The target is an HTH cro/C1-type domain-containing protein from Hyphomicrobiales.

Target sequence: MLTTGYQLAAARALIGMDQATLATLANVSADTIQSLEASKHEAIGGPVQSVKAVQTALEKEGVEFLNHGQPGVRLKNGAEGSGSITVEELTSENDE

Starting nanobody, numbered sequentially along the chain: QVQLVESGGGSVQAGGSLRLSCAASGSFSRIRVMGWYRQAPGKQRELVAAITSLGMPAYADFVKGRFTISRDNAKNTVYLQMNSLKPEDTAVYYCKAGVRSLSTPRGFEAYWGQGTQVTVSS

Structure prediction before any mutation:
Amino acid sequence: MLTTGYQLAAARALIGMDQATLATLANVSADTIQSLEASKHEAIGGPVQSVKAVQTALEKEGVEFLNHGQPGVRLKNGAEGSGSITVEELTSENDE
Amino acid sequence: QVQLVESGGGSVQAGGSLRLSCAASGSFSRIRVMGWYRQAPGKQRELVAAITSLGMPAYADFVKGRFTISRDNAKNTVYLQMNSLKPEDTAVYYCKAGVRSLSTPRGFEAYWGQGTQVTVSS
């Protein structure tokens, strides 16, 4: 489940997607994406519908959200561009 | 390093069509999202269209069904078919590719082409 701003930024980085493209795919404003990512380590605020739309758009691109004790992301098995991001990669802020 | 080479720009009358191409070359084999931005004189660069490697397109609202983005994953090439062109579409069009990079702290790098001019006269 998508729960933090850094988790969202890491998901975009994993698939090489900028905020404008994600906003369009999720049918939300680019300001919404920027605001959600501004939560950093904190719980994502904002409308439940918008958060769900963003999560769904990323999951359709093969992103899997991990929440076993710490927020994380990986690419699903069989998704194009396989593999997972290490913990070190997930903790970096994305300024894209 | 990724290089992006745009082609297909030029001058056309209002109502006409152009097809832009952008070929990616370099050492990266995993370009998942590619697309087009444009910048008119005195304006900020804005998204026109992007497409994922799974074929999911994203279009800016001003496109209104006039443009179609497509890609050939085997060639790392994206195309933008622009129909029903208007003078307002006059701009430099830039190809953009986003790649996962383990050599950066953020795990992500963005690359841009040099731009190709599109001019639509009334």
């Amino acid at each position: 489940m998508l729960t933090t701003g850094y988790q969202l930024a890491a998901a975009r980085a994993l698939i090489g997607m900028d905020q404008a493209t994600l906003a369009t795919l999720a049918n939300v404003s680019a300001d919404t994406i920027q605001s959600l990512e501004a939560s950093k380590h904190e719980a994502i605020g904002g409308p439940v519908q918008s958060v769900k739309a963003v999560q769904t758009a990323l999951e359709k691109e093969g992103v899997e959200f991990l929440n076993h004790g710490q927020p994380g992301v990986r690419l699903k098995n069989g998704a194009e561009g396989s593999g997972s991001i290490t913990v070190e990669e997930l903790t970096s802020e994305n300024d894209e | 390093q990724v290089q992006l080479v745009e082609s297909g720009g030029g001058s056309v009358q209002a109502g006409g069509s152009l097809r832009l191409s952008c070929a990616a070359s370099g050492s990266f084999s995993r370009i998942r999202v590619m697309g087009w931005y444009r910048q008119a004189p005195g304006k900020q660069r804005e998204l026109v269209a992007a497409i994922t490697s799974l074929g999911m397109p994203a279009y800016a609202d001003f496109v209104k069904g006039r443009f179609t983005i497509s890609r050939d994953n085997a060639k790392n090439t994206v195309y933008l078919q622009m129909n029903s062109l208007k003078p307002e579409d006059t701009a430099v069009y830039y190809c953009k590719a986003g790649v996962r990079s383990l050599s950066t702290p953020r795990g992500f790098e963005a690359y841009w082409g040099q731009g190709t001019q599109v001019t639509v006269s009334s």

Every structure and binding outcome here comes from computation, not from experimental measurement.

## Step 1: L54Y

L54Y makes the binder's predicted binding worse. In the starting design, our first template, CDR2 residue L54 rests against target E61. The tyrosine variant cannot be placed reliably, so we can only infer that a large aromatic ring fits poorly here. The template stays.

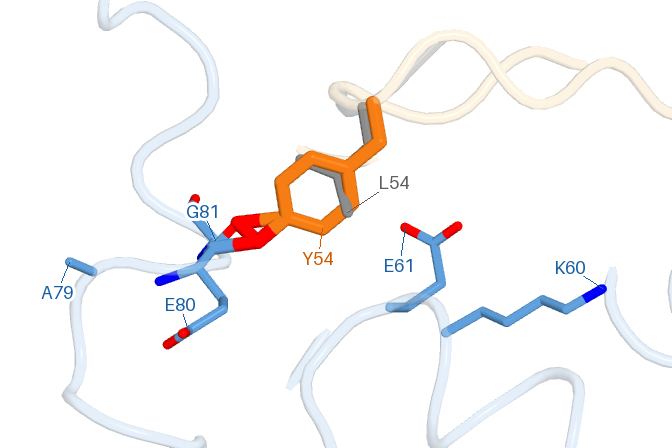
L54Y near target K60, E61 and E80, with the old side chain gray, the new one orange and target residues blue. Here and below, any dashes link polar atoms that lie close in one sampled model; only those that persist from model to model count as bonds in the text.

## Step 2: Y59A + L102F + R106K

Y59A + L102F + R106K weakens predicted affinity. In the template, CDR2's Y59 grazes target T24, CDR3's L102 has no lasting contact, and R106 forms a salt bridge with target D95. Lysine keeps the charge but lacks arginine's broad hydrogen-bonding group. The variant's placement is uncertain, and no single substitution can be blamed. None is kept.

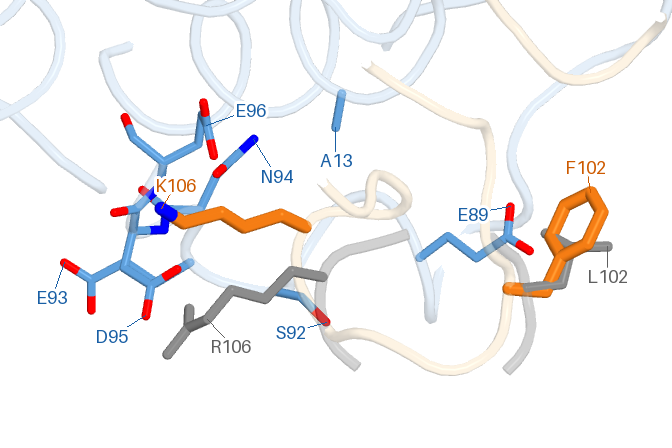
R106K and L102F, laid onto the template's pose, with target A13, E89 and D95.

## Step 3: G98L + G107S

The verdict on G98L + G107S is greatly reduced predicted binding. These CDR3 glycines lightly touch target G16 and A13, respectively, and the variant has no dependable binding geometry. Glycine permits close approaches and unusual backbone turns, either of which a side chain might obstruct. Both are discarded.

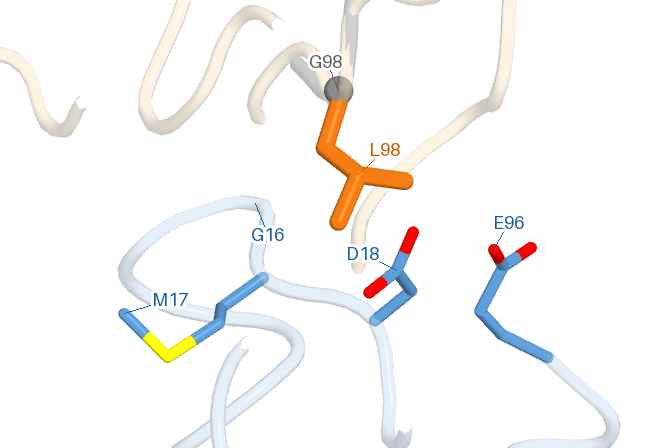
G98L, laid onto the template's pose, near target G16, M17 and D18.

## Step 4: R32Q + G107M

With R32Q + G107M, the binder is expected to bind worse. CDR1's R32 lies against target I15 and L75 and hydrogen-bonds to the backbone of E61, while G107 only brushes target A13. Glutamine is shorter and uncharged, so it may not replace arginine, but the variant's position is unresolved and methionine could contribute too. We keep the template.

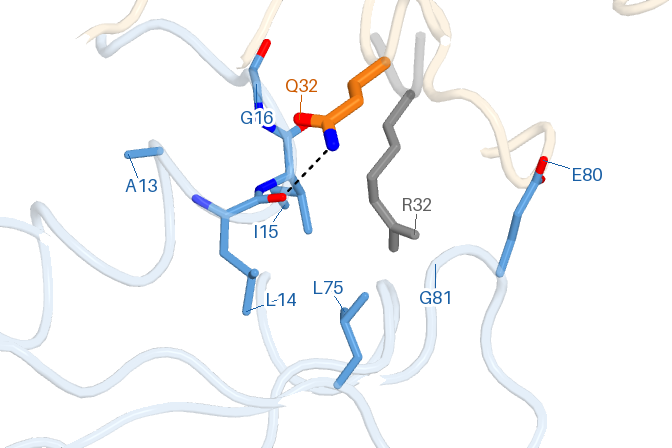
R32Q beside target I15, L75 and E80.

## Step 5: V33M

V33M lowers predicted affinity. CDR1's V33 sits against target G16 and M17, whereas the methionine variant finds no clear pose. Both residues are hydrophobic, which suggests that shape matters: compact valine may suit a site too shallow for a long chain. Valine stays.

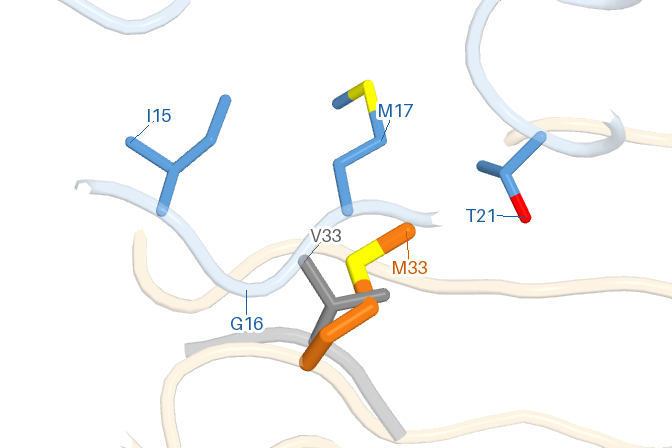
V33M near target I15, G16 and M17.

## Step 6: T52I + G98D + V99L

For T52I + G98D + V99L, the prediction is much weaker binding. CDR2's T52 touches and hydrogen-bonds to target E61, and isoleucine has no hydroxyl for that bond. CDR3's G98 and V99 skim target G16, so aspartate could also put negative charge near target D18. Both explanations are plausible, but there is no reliable pose to check them against. The set is dropped.

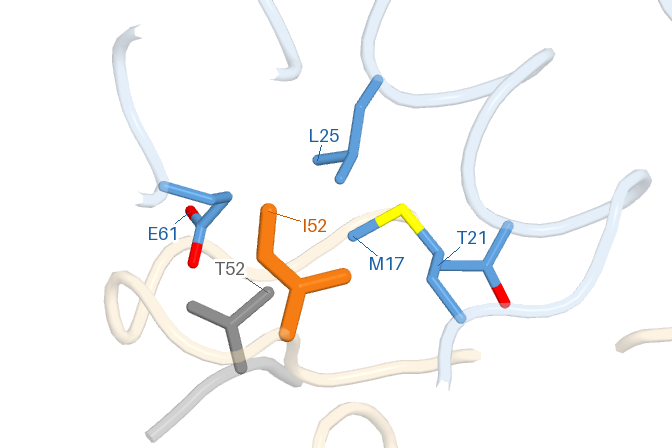
T52I, laid onto the template's pose, with target M17, L25 and E61.

## Step 7: M56S + G107L

M56S + G107L makes the modelled binder bind better. CDR2's M56 only grazes target L25 and E61, while S56 hydrogen-bonds to E61. CDR3's L107 keeps glycine's light contact with target A13 and also brushes N94. A hydroxyl suits a carboxylate, making serine the more obvious explanation, although neither substitution is tested alone. The pair becomes the new template.

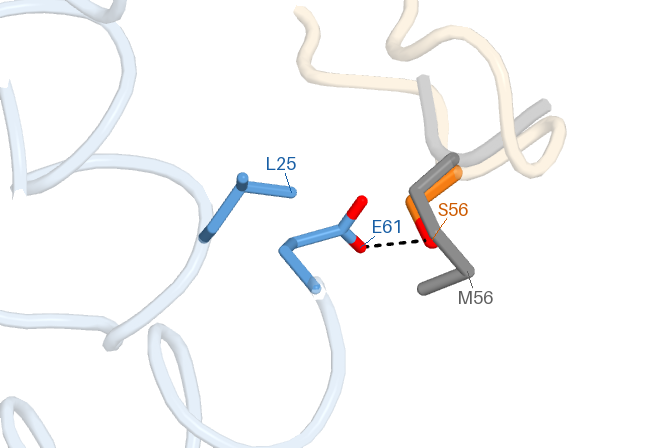
M56S beside target L25 and E61.

## Step 8: R30F

R30F weakens computed affinity. CDR1's R30 has only marginal contact with target E80. Phenylalanine lies more fully against it, and binder R106 gains a salt bridge with target E89, so the added contacts do not explain the result. Losing a positive charge near an acidic residue may be the cost. The template keeps R30.

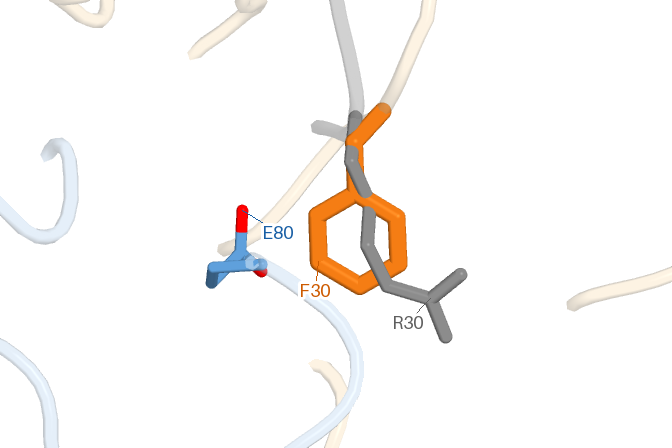
R30F next to target E80.

## Step 9: R30Y + R106E

The verdict on R30Y + R106E is reduced predicted binding. Tyrosine also turns a light touch on target E80 into fuller contact. Meanwhile R106, which rests on target L90 in this template, gives way to a glutamate with no persistent partner. The target's acidic tail may repel it, though either substitution could be responsible. Neither is retained.

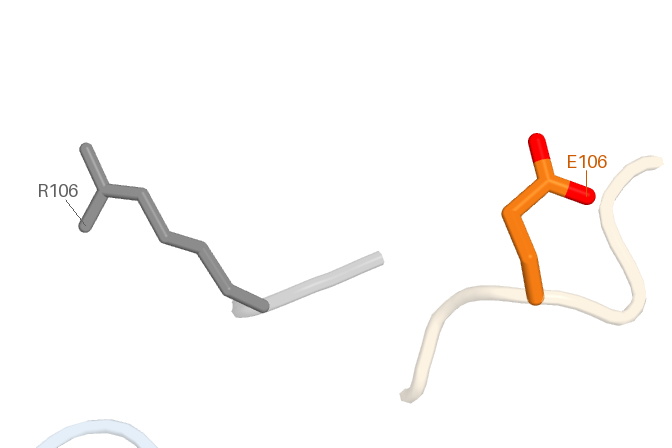
R106E, with the template laid onto the new pose and no target residue close enough to draw.

## Step 10: R30Y + V33T + L107G

R30Y + V33T + L107G leaves a binder predicted to bind worse. Y30 again meets target E80. T33 trades valine's contacts with target G16 and M17 for hydrogen bonds to the I15 backbone, and binder R32 gains contact with G16 and a bond to the L14 backbone. G107 loses leucine's faint contacts with target A13 and N94.

New hydrogen bonds need not pay for lost nonpolar contact, partly because polar groups must first shed water. The template is unchanged.

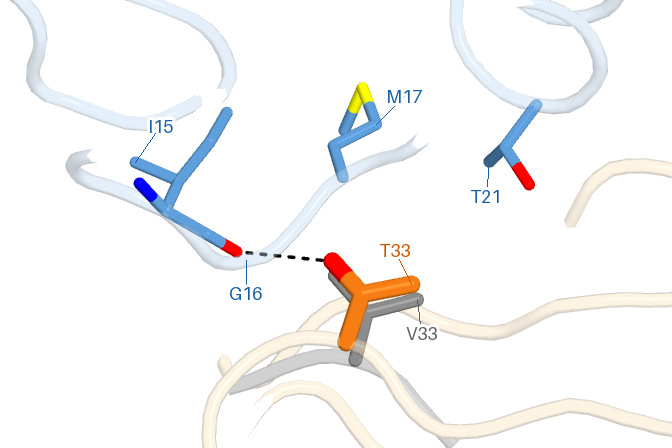
V33T beside target I15, G16 and M17.

## Step 11: R32E + L54F + R100H

R32E + L54F + R100H sharply weakens predicted affinity. In the template, R32 contacts target I15, L54 contacts E61, and CDR3's R100 contacts L14. The variant has no trustworthy placement. Reversing the charge at binder position 32 near target E80 may be costly, and the ring at 54 recalls step 1, but the effects cannot be separated. All are discarded.

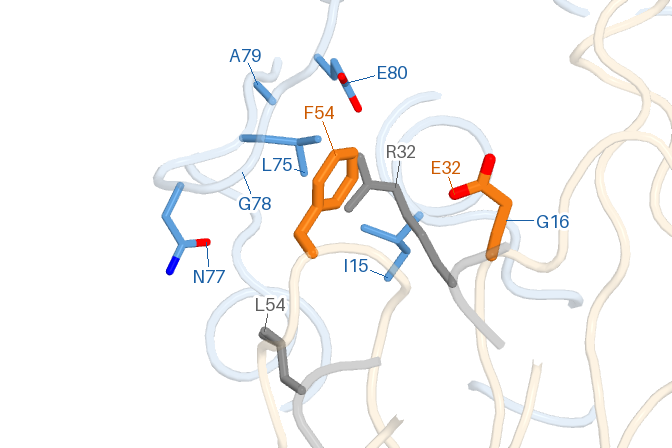
R32E and L54F with target I15, L75 and E80.

## Step 12: R30F + L54I + F108P

The verdict on R30F + L54I + F108P is improved predicted binding. F30 lies against target E80, which arginine only grazed. I54 keeps leucine's contact with target E61 and adds K60. In CDR3, F108 spans target A13, G16, M17 and D18, whereas P108 sits on L14 and G16. The pose shifts, and binder L107 now also rests on L14.

Proline restricts the backbone and may help seat the loop against this hydrophobic residue. Because R30F alone is unfavorable in step 8, the gain probably comes from its companions or from the combination. All three enter the template.

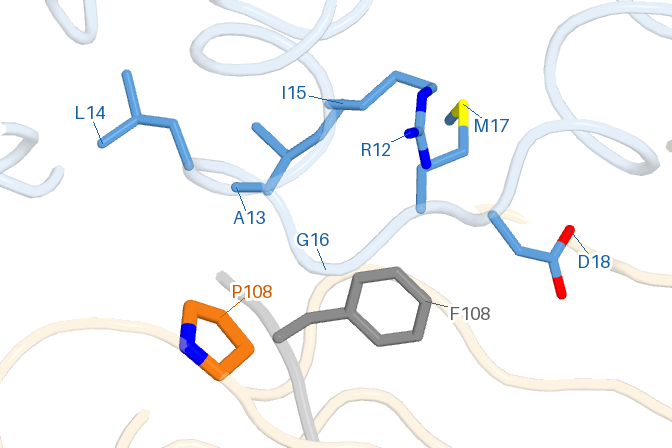
F108P with target A13, L14, G16, M17 and D18.

## Step 13: A58F

A58F makes the binder's predicted binding far worse. CDR2's A58 nestles against T24 and L25 on a target helix, and the phenylalanine variant cannot be positioned with confidence. The likely lesson is that a methyl group already fills the available space. Alanine stays.

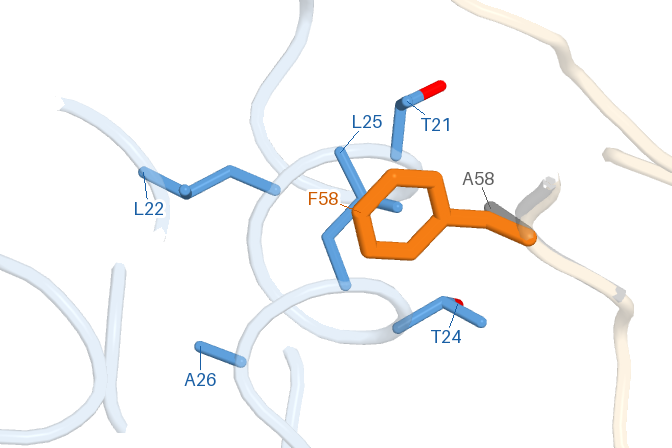
A58F, laid onto the template's pose, near target T21, T24 and L25.

## Step 14: A58L + G98E + R106K

A58L + G98E + R106K greatly lowers expected affinity, and no clear pose emerges. Leucine again adds bulk where A58 meets target T24 and L25. Glutamate adds size and charge where G98 skims target G16. R106 has no stable contact in this template, so the other two positions are the likelier causes. We carry none forward.

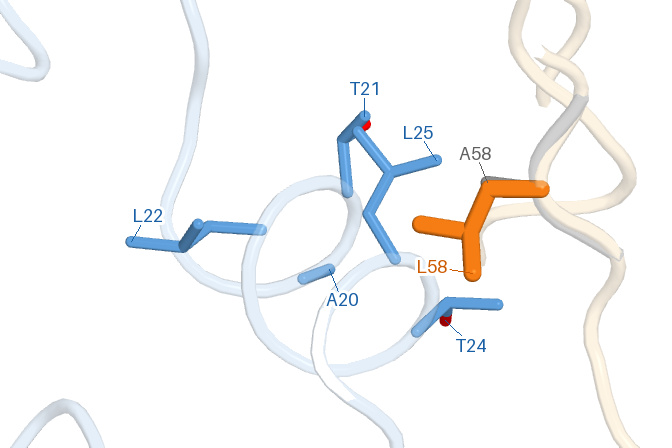
A58L, laid onto the template's pose, near target T21, T24 and L25.

## Step 15: T52H + R100F + L107Q

For T52H + R100F + L107Q, predicted binding is greatly reduced. Histidine may be too bulky to reproduce T52's hydrogen bond to target E61. Glutamine puts a polar group where L107 touches target L14 and L90, while R100 by now has no lasting contact. With the variant's geometry unresolved, these remain possible explanations only. The template stands.

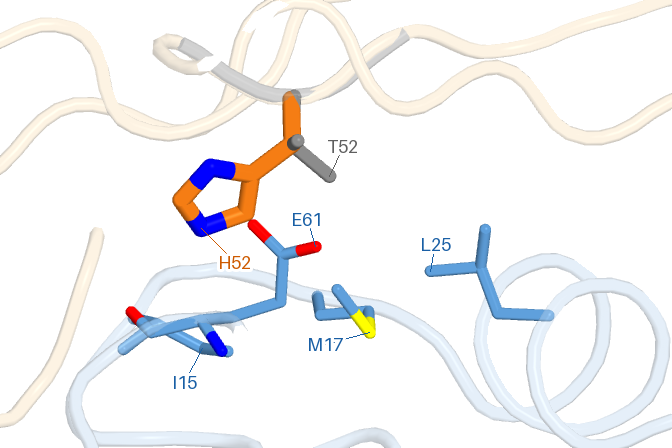
T52H, laid onto the template's pose, with target M17, L25 and E61.

## Step 16: P57E

P57E makes the binder's predicted binding better. At this CDR2 position, proline and glutamate alike just brush target L25, so local contacts do not explain the gain. Elsewhere, binder R32 gains contact with target E80 and V33 with G16. Removing proline's constraint may let the binder settle differently. The substitution is kept.

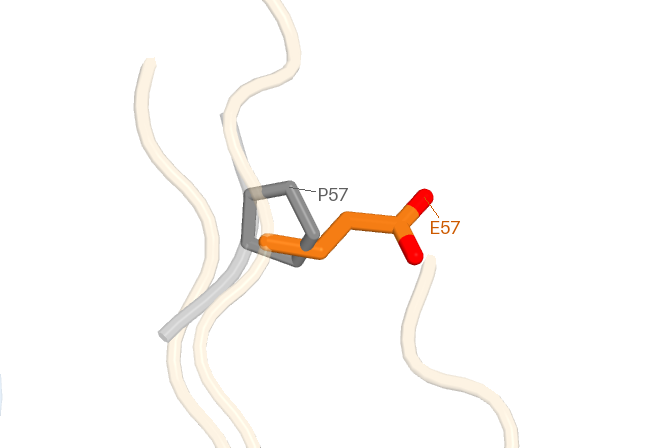
P57E, with no target residue close enough to draw.

## The resulting design

The best design carries R30F + L54I + M56S + P57E + G107L + F108P. It is predicted to bind far better than the start, with moderate confidence in the modelled interface.

Final sequence: QVQLVESGGGSVQAGGSLRLSCAASGSFSFIRVMGWYRQAPGKQRELVAAITSIGSEAYADFVKGRFTISRDNAKNTVYLQMNSLKPEDTAVYYCKAGVRSLSTPRLPEAYWGQGTQVTVSS

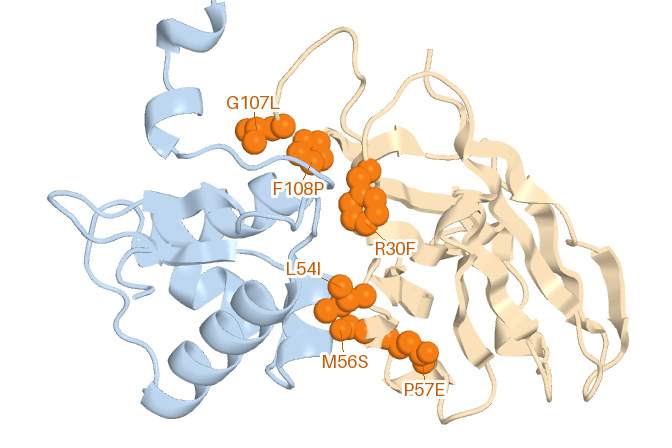
The final complex, with the target pale blue, the binder pale orange and side chains that differ from the start as orange spheres.

## What this target wants

Around target E61, the predictions favor small hydroxyl side chains at binder positions 52 and 56, with an aliphatic residue at 54 reaching K60 as well. Target D18 is held by a hydrogen bond from framework Y37 and a salt bridge from K96. Neither is varied here, nor are L47 and A50, which contact target A20 and T21.

The models also favor compact residues at close approaches: V33 against target G16 and M17, and A58 against T24 and L25. Binder R32 supplies both length and charge, lying along target I15 and L75 and forming a salt bridge with E80. In CDR3, L107 and P108 provide nonpolar cover for target L14.

The clearest things to avoid, on these predictions, are a bulky residue at binder position 58, methionine at 33 and tyrosine at 54. Replacing R32, T52 or G98 also looks risky, though that evidence comes only from combined substitutions.